# Side-chain replacements in a minibinder against an L,D-TPase catalytic domain

The starting design was an 85-residue minibinder that rested its second and third helices, and the loop after them, against strands and loops of an L,D-TPase catalytic domain-containing protein from Alphaproteobacteria. All structures and binding effects described here were computed, and none should be taken as an experimental result.

Target sequence: MRSWCVKQVKTDTYQLDAGALQFDCIIGKAGVIDASAKREGDMATPRCEMPIRAVYYRADRVQIPALPFPTFPITASCGWCDAPEHPAYNRHVDLALHAPFDASHEVMWRDDTAYDIVVELGFNDAPVIAGRGSAIFIHCIAPGKTHTAGCVALVHDDLLALLALASPDQHVIVT

Starting design: MSEAREELREFLEELLEKGDEALRKLAENLLIIVEEAGKIDEDKLASVQREFAANLYSYEGMIDPEMRERIKERIEKFIEESEGQ

Co-folded model of the target and the binder:
Amino acid sequence: MRSWCVKQVKTDTYQLDAGALQFDCIIGKAGVIDASAKREGDMATPRCEMPIRAVYYRADRVQIPALPFPTFPITASCGWCDAPEHPAYNRHVDLALHAPFDASHEVMWRDDTAYDIVVELGFNDAPVIAGRGSAIFIHCIAPGKTHTAGCVALVHDDLLALLALASPDQHVIVT
Amino acid sequence: MSEAREELREFLEELLEKGDEALRKLAENLLIIVEEAGKIDEDKLASVQREFAANLYSYEGMIDPEMRERIKERIEKFIEESEGQ
Repeated sequence: MRSWCVKQVKTDTYQLDAGALQFDCIIGKAGVIDASAKREGDMATPRCEMPIRAVYYRADRVQIPALPFPTFPITASCGWCDAPEHPAYNRHVDLALHAPFDASHEVMWRDDTAYDIVVELGFNDAPVIAGRGSAIFIHCIAPGKTHTAGCVALVHDDLLALLALASPDQHVIVT
Repeated sequence: MSEAREELREFLEELLEKGDEALRKLAENLLIIVEEAGKIDEDKLASVQREFAANLYSYEGMIDPEMRERIKERIEKFIEESEGQ
């Protein structure tokens, strides 16, 4: 198994190194911090090694190849809970089934293209510890964005090319 | 090693092999918990129960309700047999 490595290559410039290919990426506005220091809302990308858990995608907008991970179309009811005190913290939630979902959450069905492809990384998920951070993904760069809130983001076509390289037990390390 | 733990593990492994995307993801999450529980003393049992409940909540609506209930029943048996160890 070969981990993909997110690393700084120049001042304010990051790449994801997948071995055969390297891709420009952007990271959290607060930069990279130690995973143990990560807290909900800190805008930082955690320094750690994380497995890929699943891929979510806008099936109405993109075609993706068969992947060696659980793969789900995003719908208008797809949410991701980021409320530290909620039992579903840092997990997906069906917003229609659990309506009204009053706890803080992301709506994954976005108007922009940022979540056209979302790769769930196994950060703070085994077990989930309240407040230690949530929703660490690899996703698409939305137009005009130069940083994320903590995720790693790649240009849309680069993310597709990256996923074509994935092994079933693929890991991502942020350095 | 309890009989309920092995029954739960075997059931989850079957779901990994034969289930749809949502069942496979849920089964993977639950297997991680089952492996951790086998290594955790009784003081950690409450956090294990919380993680099981969170996963069942998270996947409600993505899996068949009858299958979700079958999973829940096996978890409950495992938890009951684990109490007092």

On helix 2, binder E21 and K25 lay against target P70 and F72, and K25 also formed a salt bridge with target E120. On helix 3, binder E51 paired with target R91, Y57 sat among target H86, A88, H98 and F101, and S58 hydrogen-bonded to target H92. Binder Y59 and M62 also met that histidine, while E60 touched target L97. Each round made one replacement in the parent, meaning the best design up to that point.

## Round 1. Position 29

Replacing N with Q at position 29 was predicted to weaken binding, and the parent was kept. The asparagine, on helix 2, had only grazed target R91. Glutamine carries the same amide on a longer chain, but the variant could not be placed reliably on the target, so its contacts offered no explanation.

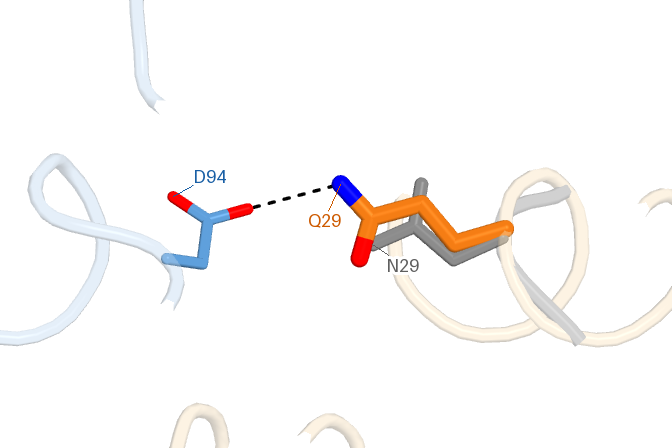
N to Q at position 29 near target D94, with the parent overlaid on the new pose; the old side chain is gray, the new one orange and target residues blue. Dashes in these pictures mark polar contacts in a single prediction; a bond that most other predictions lack is treated as absent in the text.

## Round 2. Position 59

The change from Y to F at position 59 gave a better predicted binder, which became the parent. Both rings lay against target H92 from helix 3. The tyrosine hydroxyl therefore seemed dispensable, although the unchanged contact did not show why removing it helped.

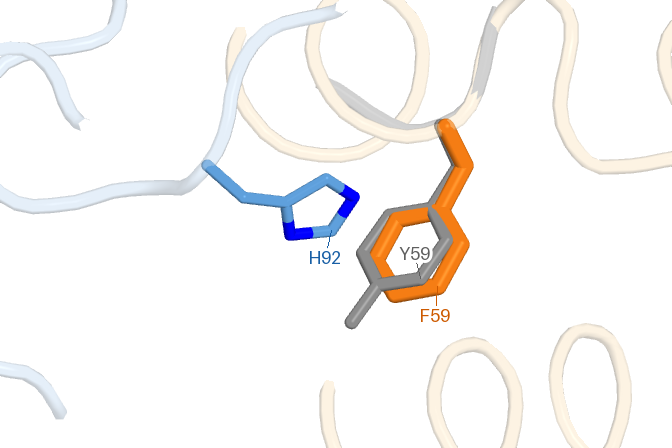
Y to F at position 59, with target H92.

## Round 3. Position 55

Exchanging N for D at position 55 was expected to reduce affinity and was not carried forward. On helix 3, the asparagine had made only marginal contact with target R91, whereas aspartate formed a salt bridge with it. Binder E51 already paired with that arginine, so a further carboxylate nearby may have cost more in repulsion and desolvation than it returned.

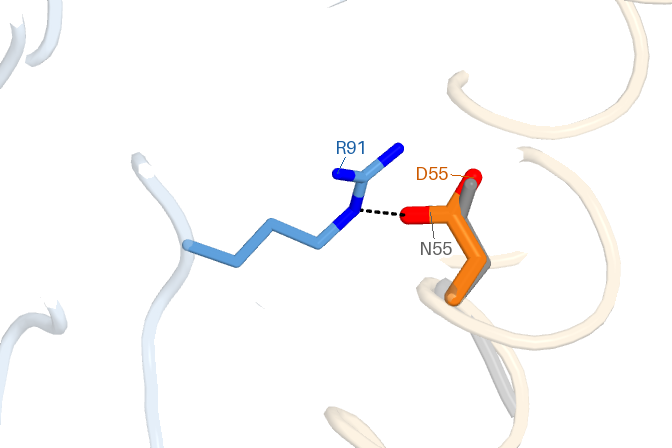
N to D at position 55, with target R91.

## Round 4. Position 59

The replacement of F with Q at position 59 was predicted to be severely damaging, so F59 stayed. Phenylalanine had rested on target H92, and with glutamine no dependable binding arrangement emerged. Together with round 2, this suggested a preference for an aromatic ring, ideally one without a polar group.

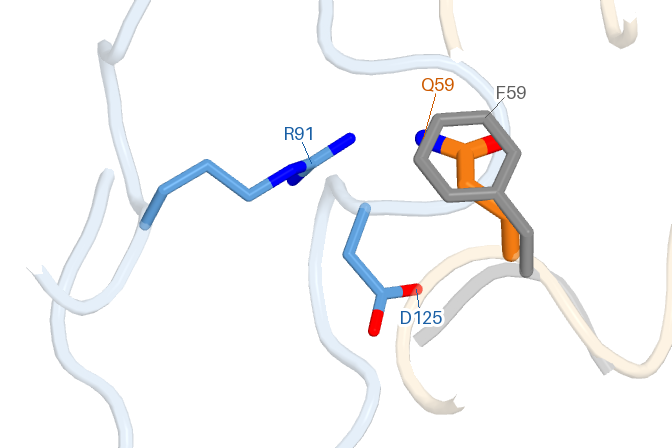
F to Q at position 59, with target R91 and D125 and the parent overlaid on the new pose.

## Round 5. Position 57

Changing Y to I at position 57 produced a far poorer predicted binder, which was set aside. The tyrosine had reached from helix 3 to target H86, A88, H98 and F101, while the variant's placement was uncertain. A shorter, branched side chain probably could not cover this loop surface as a broad ring did.

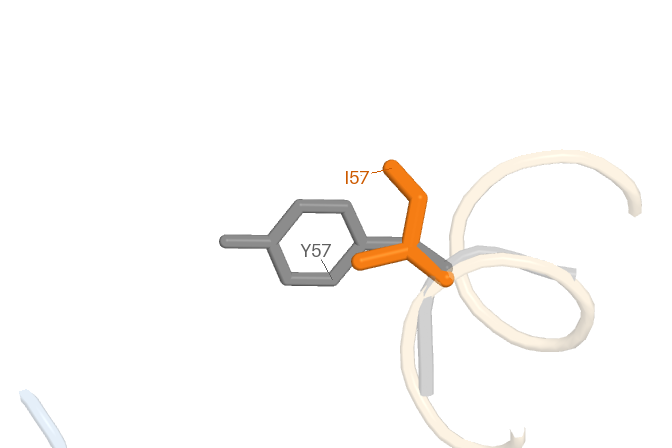
Y to I at position 57, with the parent overlaid on the new pose.

## Round 6. Position 57

Going from Y to H at position 57 was predicted to weaken binding greatly, and tyrosine was retained. No trustworthy pose showed whether histidine could reach the same patch around target H86 and H98. Aromatic character alone appeared insufficient, and the size of tyrosine, its hydroxyl or both may have mattered.

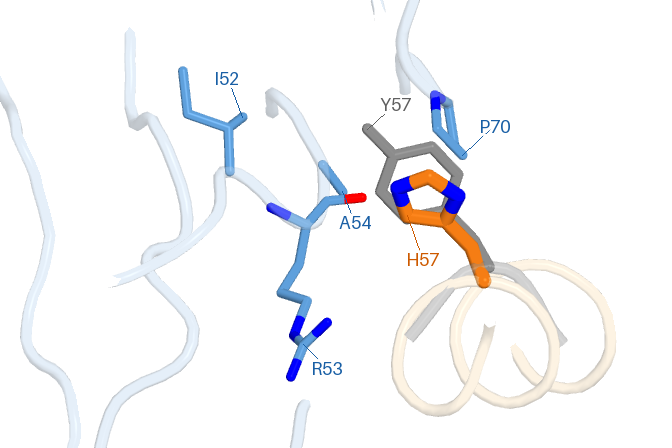
Y to H at position 57, with target I52, R53, A54 and P70 and the parent overlaid on the new pose.

## Round 7. Position 51

Replacing E with I at position 51 was expected to reduce affinity sharply, leaving the parent unchanged. This helix 3 glutamate had formed a salt bridge with target R91, lain against P127 and hydrogen-bonded to the backbone of V128. Isoleucine can supply neither polar interaction, which may explain why the variant had no well-defined position on the target.

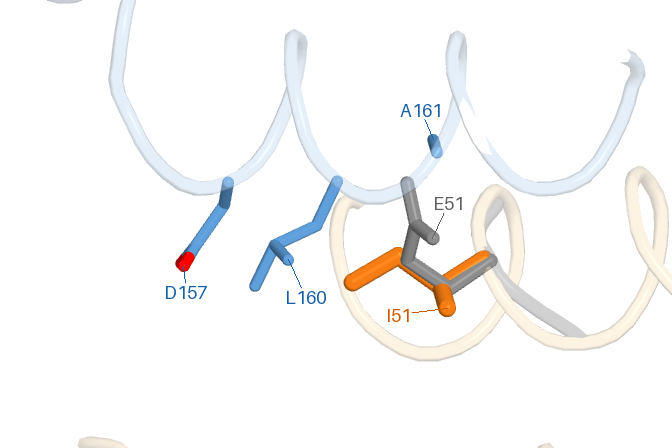
E to I at position 51, with target D157, L160 and A161 and the parent overlaid on the new pose.

## Round 8. Position 28

The change from E to V at position 28 was predicted to strengthen binding greatly, and V28 joined F59 in the parent. The glutamate, on helix 2, had only brushed target P70, and valine made no persistent target contact. Elsewhere, binder A54 came to rest against target R91.

Direct contacts did not explain so large a gain. One possibility was that removing an unpaired charge at the edge of the interface let the helices settle more favorably.

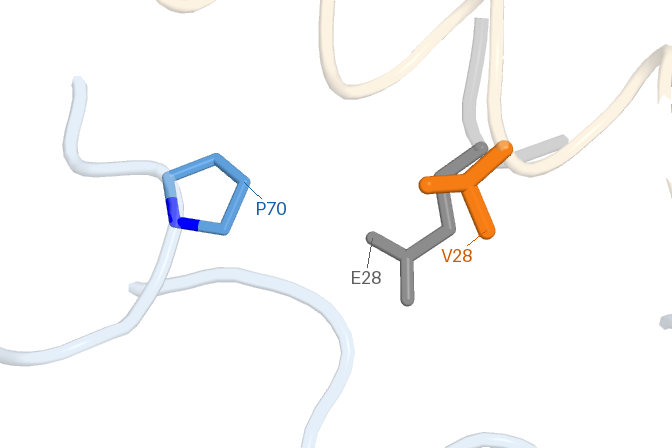
E to V at position 28, with target P70.

## Round 9. Position 55

In the parent that now carried V28, N to D at position 55 was predicted to be highly damaging and was dropped. Aspartate again turned a glancing contact with target R91 into a salt bridge, and binder I32 gained contact with target A126. The added ion pair had thus failed to help in either background, consistent with a penalty for crowding negative charge beside binder E51.

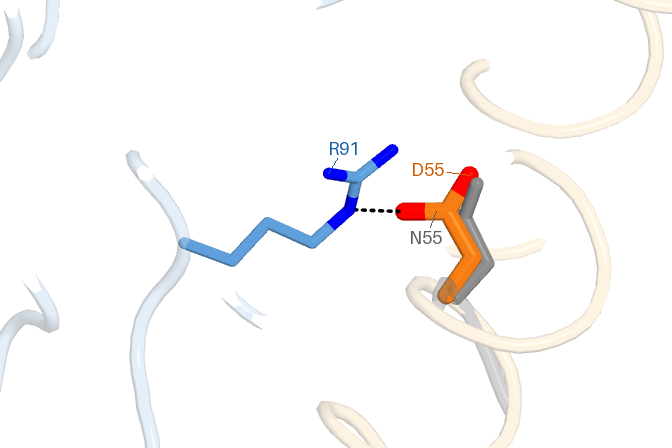
N to D at position 55, shown beside target R91.

## Round 10. Position 32

Shortening I to A at position 32 gave a much poorer predicted binder, so isoleucine remained. Either residue on helix 2 only skimmed target R53 and A126, but contacts shifted elsewhere. Binder V28 gained target R53 and P70, and binder E36 gained target A126, while binder Y57, S58 and E60 lost their packing against target F101, R91 and L97, respectively. The bulk of isoleucine may have held the binder at an angle that kept helix 3 and the following loop engaged.

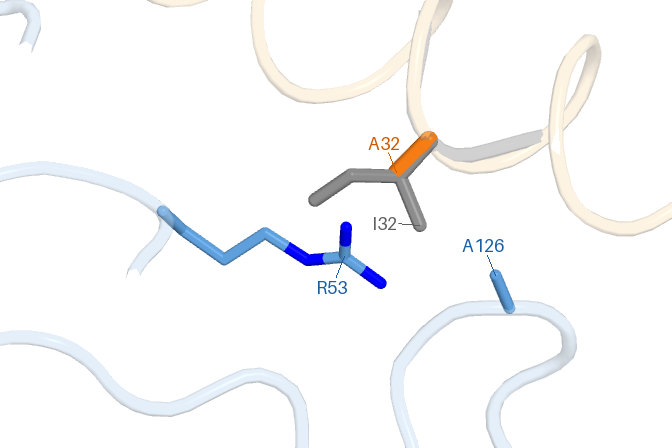
I to A at position 32, with target R53 and A126 and the parent overlaid on the new pose.

## Round 11. Position 21

Switching E to R at position 21 was predicted to weaken binding severely, and the parent stood. The glutamate had lain against target F72, whereas the arginine variant could not be positioned with confidence. The reversed charge or the longer side chain might have been responsible, but the contacts could not distinguish them.

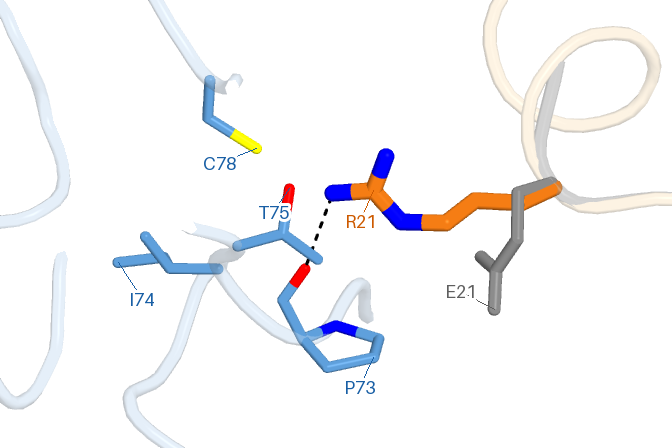
E to R at position 21, with target P73, I74, T75 and C78 and the parent overlaid on the new pose.

## Round 12. Position 51

With E changed to D at position 51, affinity was expected to fall steeply, and the variant was discarded. Glutamate had engaged target R91 and P127, while aspartate yielded no reliable complex. Because the charge was preserved and the chain was one methylene shorter, reach appeared to matter here.

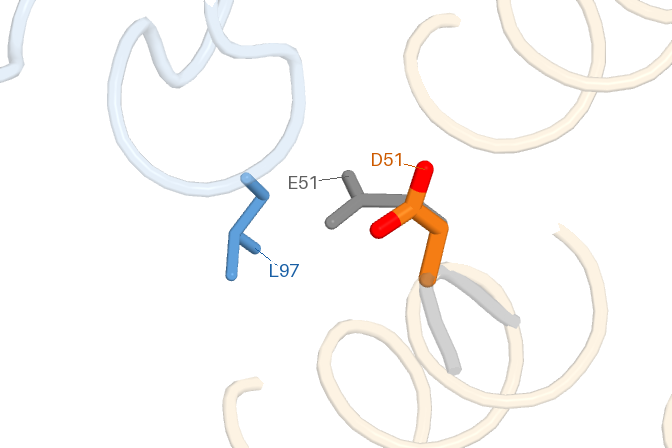
E to D at position 51, with target L97 and the parent overlaid on the new pose.

## Round 13. Position 51

The replacement of E with M at position 51 was predicted to be very damaging, so E51 was kept. Methionine is long and flexible but cannot form the salt bridge with target R91, and the variant's pose was unresolved. Taken with isoleucine and aspartate, it implied that this position needed both a negative charge and the length to deliver it.

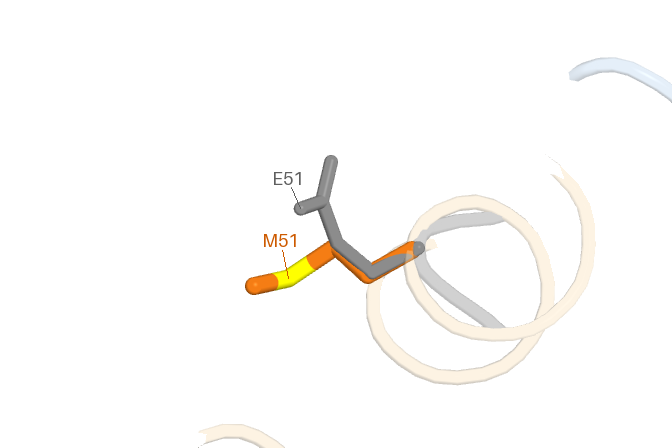
E to M at position 51, with the parent overlaid on the new pose.

## Round 14. Position 60

Changing E to R at position 60 made a far poorer predicted binder, which was not adopted. The loop glutamate had leaned on target L97. Arginine instead hydrogen-bonded to that residue's backbone, and the binder took up a different pose. The new bond apparently did not make up for leaving the parent's arrangement.

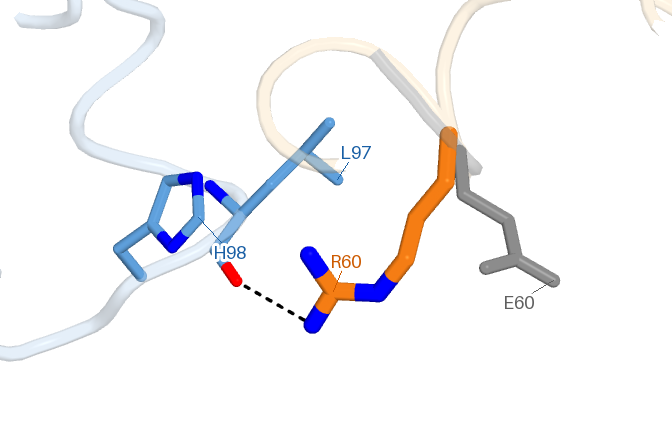
E to R at position 60, with target L97 and H98 and the parent overlaid on the new pose.

## Round 15. Position 25

Exchanging K for I at position 25 was expected to reduce affinity greatly, and lysine stayed. It had lain along target R53, A54, P70 and F72 while forming a salt bridge with target E120. No credible pose was obtained with isoleucine, which presumably offered hydrocarbon surface without the necessary reach or charge.

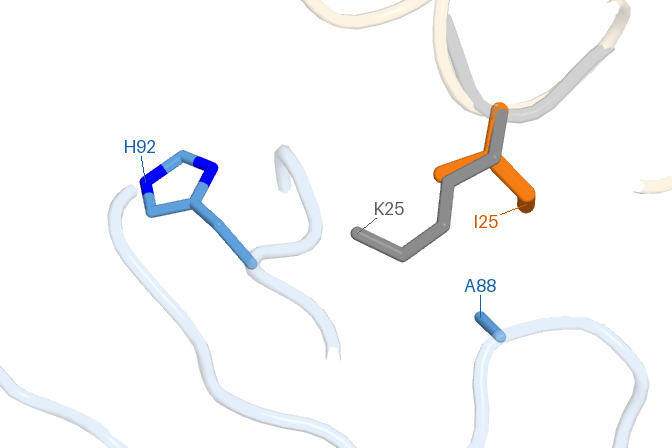
K to I at position 25, with target A88 and H92 and the parent overlaid on the new pose.

## Round 16. Position 21

Replacing E with L at position 21 was predicted to weaken binding by a wide margin, and the parent was retained. Glutamate had touched target F72, an aromatic partner that leucine might ordinarily suit, yet the variant's placement was doubtful. Glutamate's polar end may have mattered, since it had hydrogen-bonded to the backbone of target T71 in the starting design.

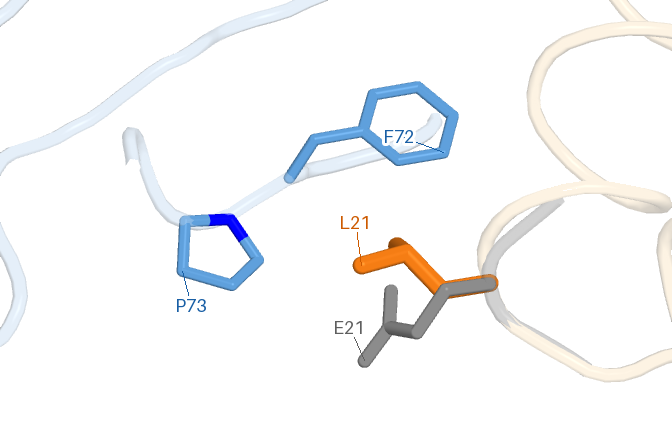
E to L at position 21, with target F72 and P73 and the parent overlaid on the new pose.

## Round 17. Position 29

The change from N to L at position 29 was expected to enhance affinity, and the variant became the parent. Asparagine had by now no lasting target contact, whereas leucine settled against target R53. Binder K25 left R53 and gained a hydrogen bond to target Y56, while binder E21 and I32 gained contact with target P70 and A126, respectively.

Leucine may have suited the hydrocarbon portion of the arginine, freeing the lysine for another partner. This reading also fitted the poorer result with polar glutamine, although that was obtained in an earlier parent.

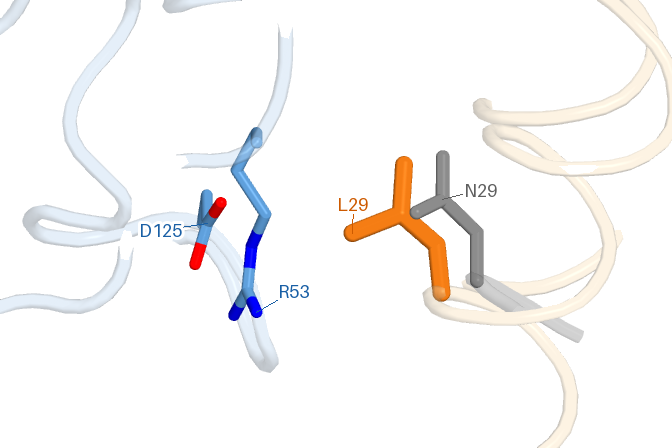
N to L at position 29, with target R53 and D125.

## Round 18. Position 21

Going from E to P at position 21 was predicted to be severely damaging, and the replacement was rejected. Glutamate had rested on target P70 and F72 and hydrogen-bonded to the backbone of T71, while the proline variant had no dependable pose. Proline cannot make that side-chain bond and may also have distorted helix 2.

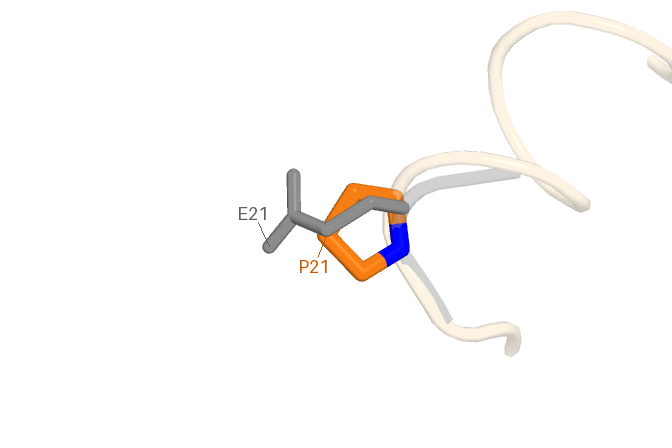
E to P at position 21, with the parent overlaid on the new pose.

## The final design and what the predictions favor

The best design overall came from round 17 and was a far better predicted binder than the start, with a confidently modelled interface. It combined Y to F at position 59, E to V at position 28 and N to L at position 29.

Final design: MSEAREELREFLEELLEKGDEALRKLAVLLLIIVEEAGKIDEDKLASVQREFAANLYSFEGMIDPEMRERIKERIEKFIEESEGQ

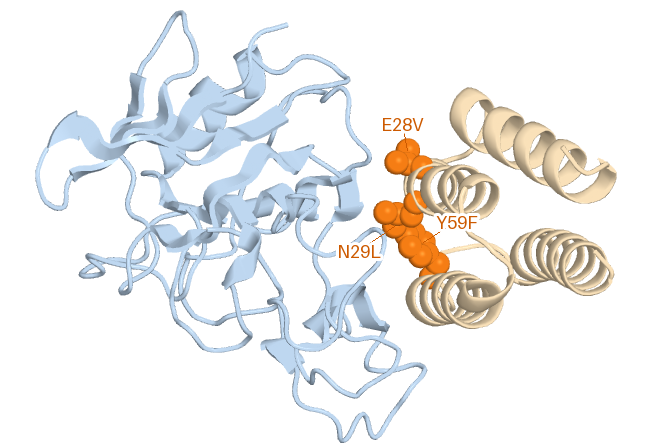
The whole final complex, with the target pale blue, the binder pale orange and the side chains that differ from the start as orange spheres.

On helix 2, the predictions favor glutamate at position 21, against target P70, T71 and F72, and lysine at position 25, reaching target Y56 and E120. Further along, they favor nonpolar side chains: valine at 28, leucine at 29 against target R53, and the bulk of isoleucine at 32 near target A126.

On helix 3, they favor glutamate at position 51 for target R91, tyrosine at 57 for the target's H86, A88 and H98 patch, and phenylalanine at 59, although its contact with target H92 did not persist in the final model. In the loop, glutamate is preferred to arginine at 60. Binder A22, A54, S58 and M62 also lined the interface but were never varied.

The predictions argue against shortening or neutralizing binder E51, replacing E21 or K25 with nonpolar residues, reversing the charge at 21 or 60, and putting smaller side chains in place of I32, Y57 or F59. They also disfavor aspartate at 55, even though it formed a salt bridge with the target.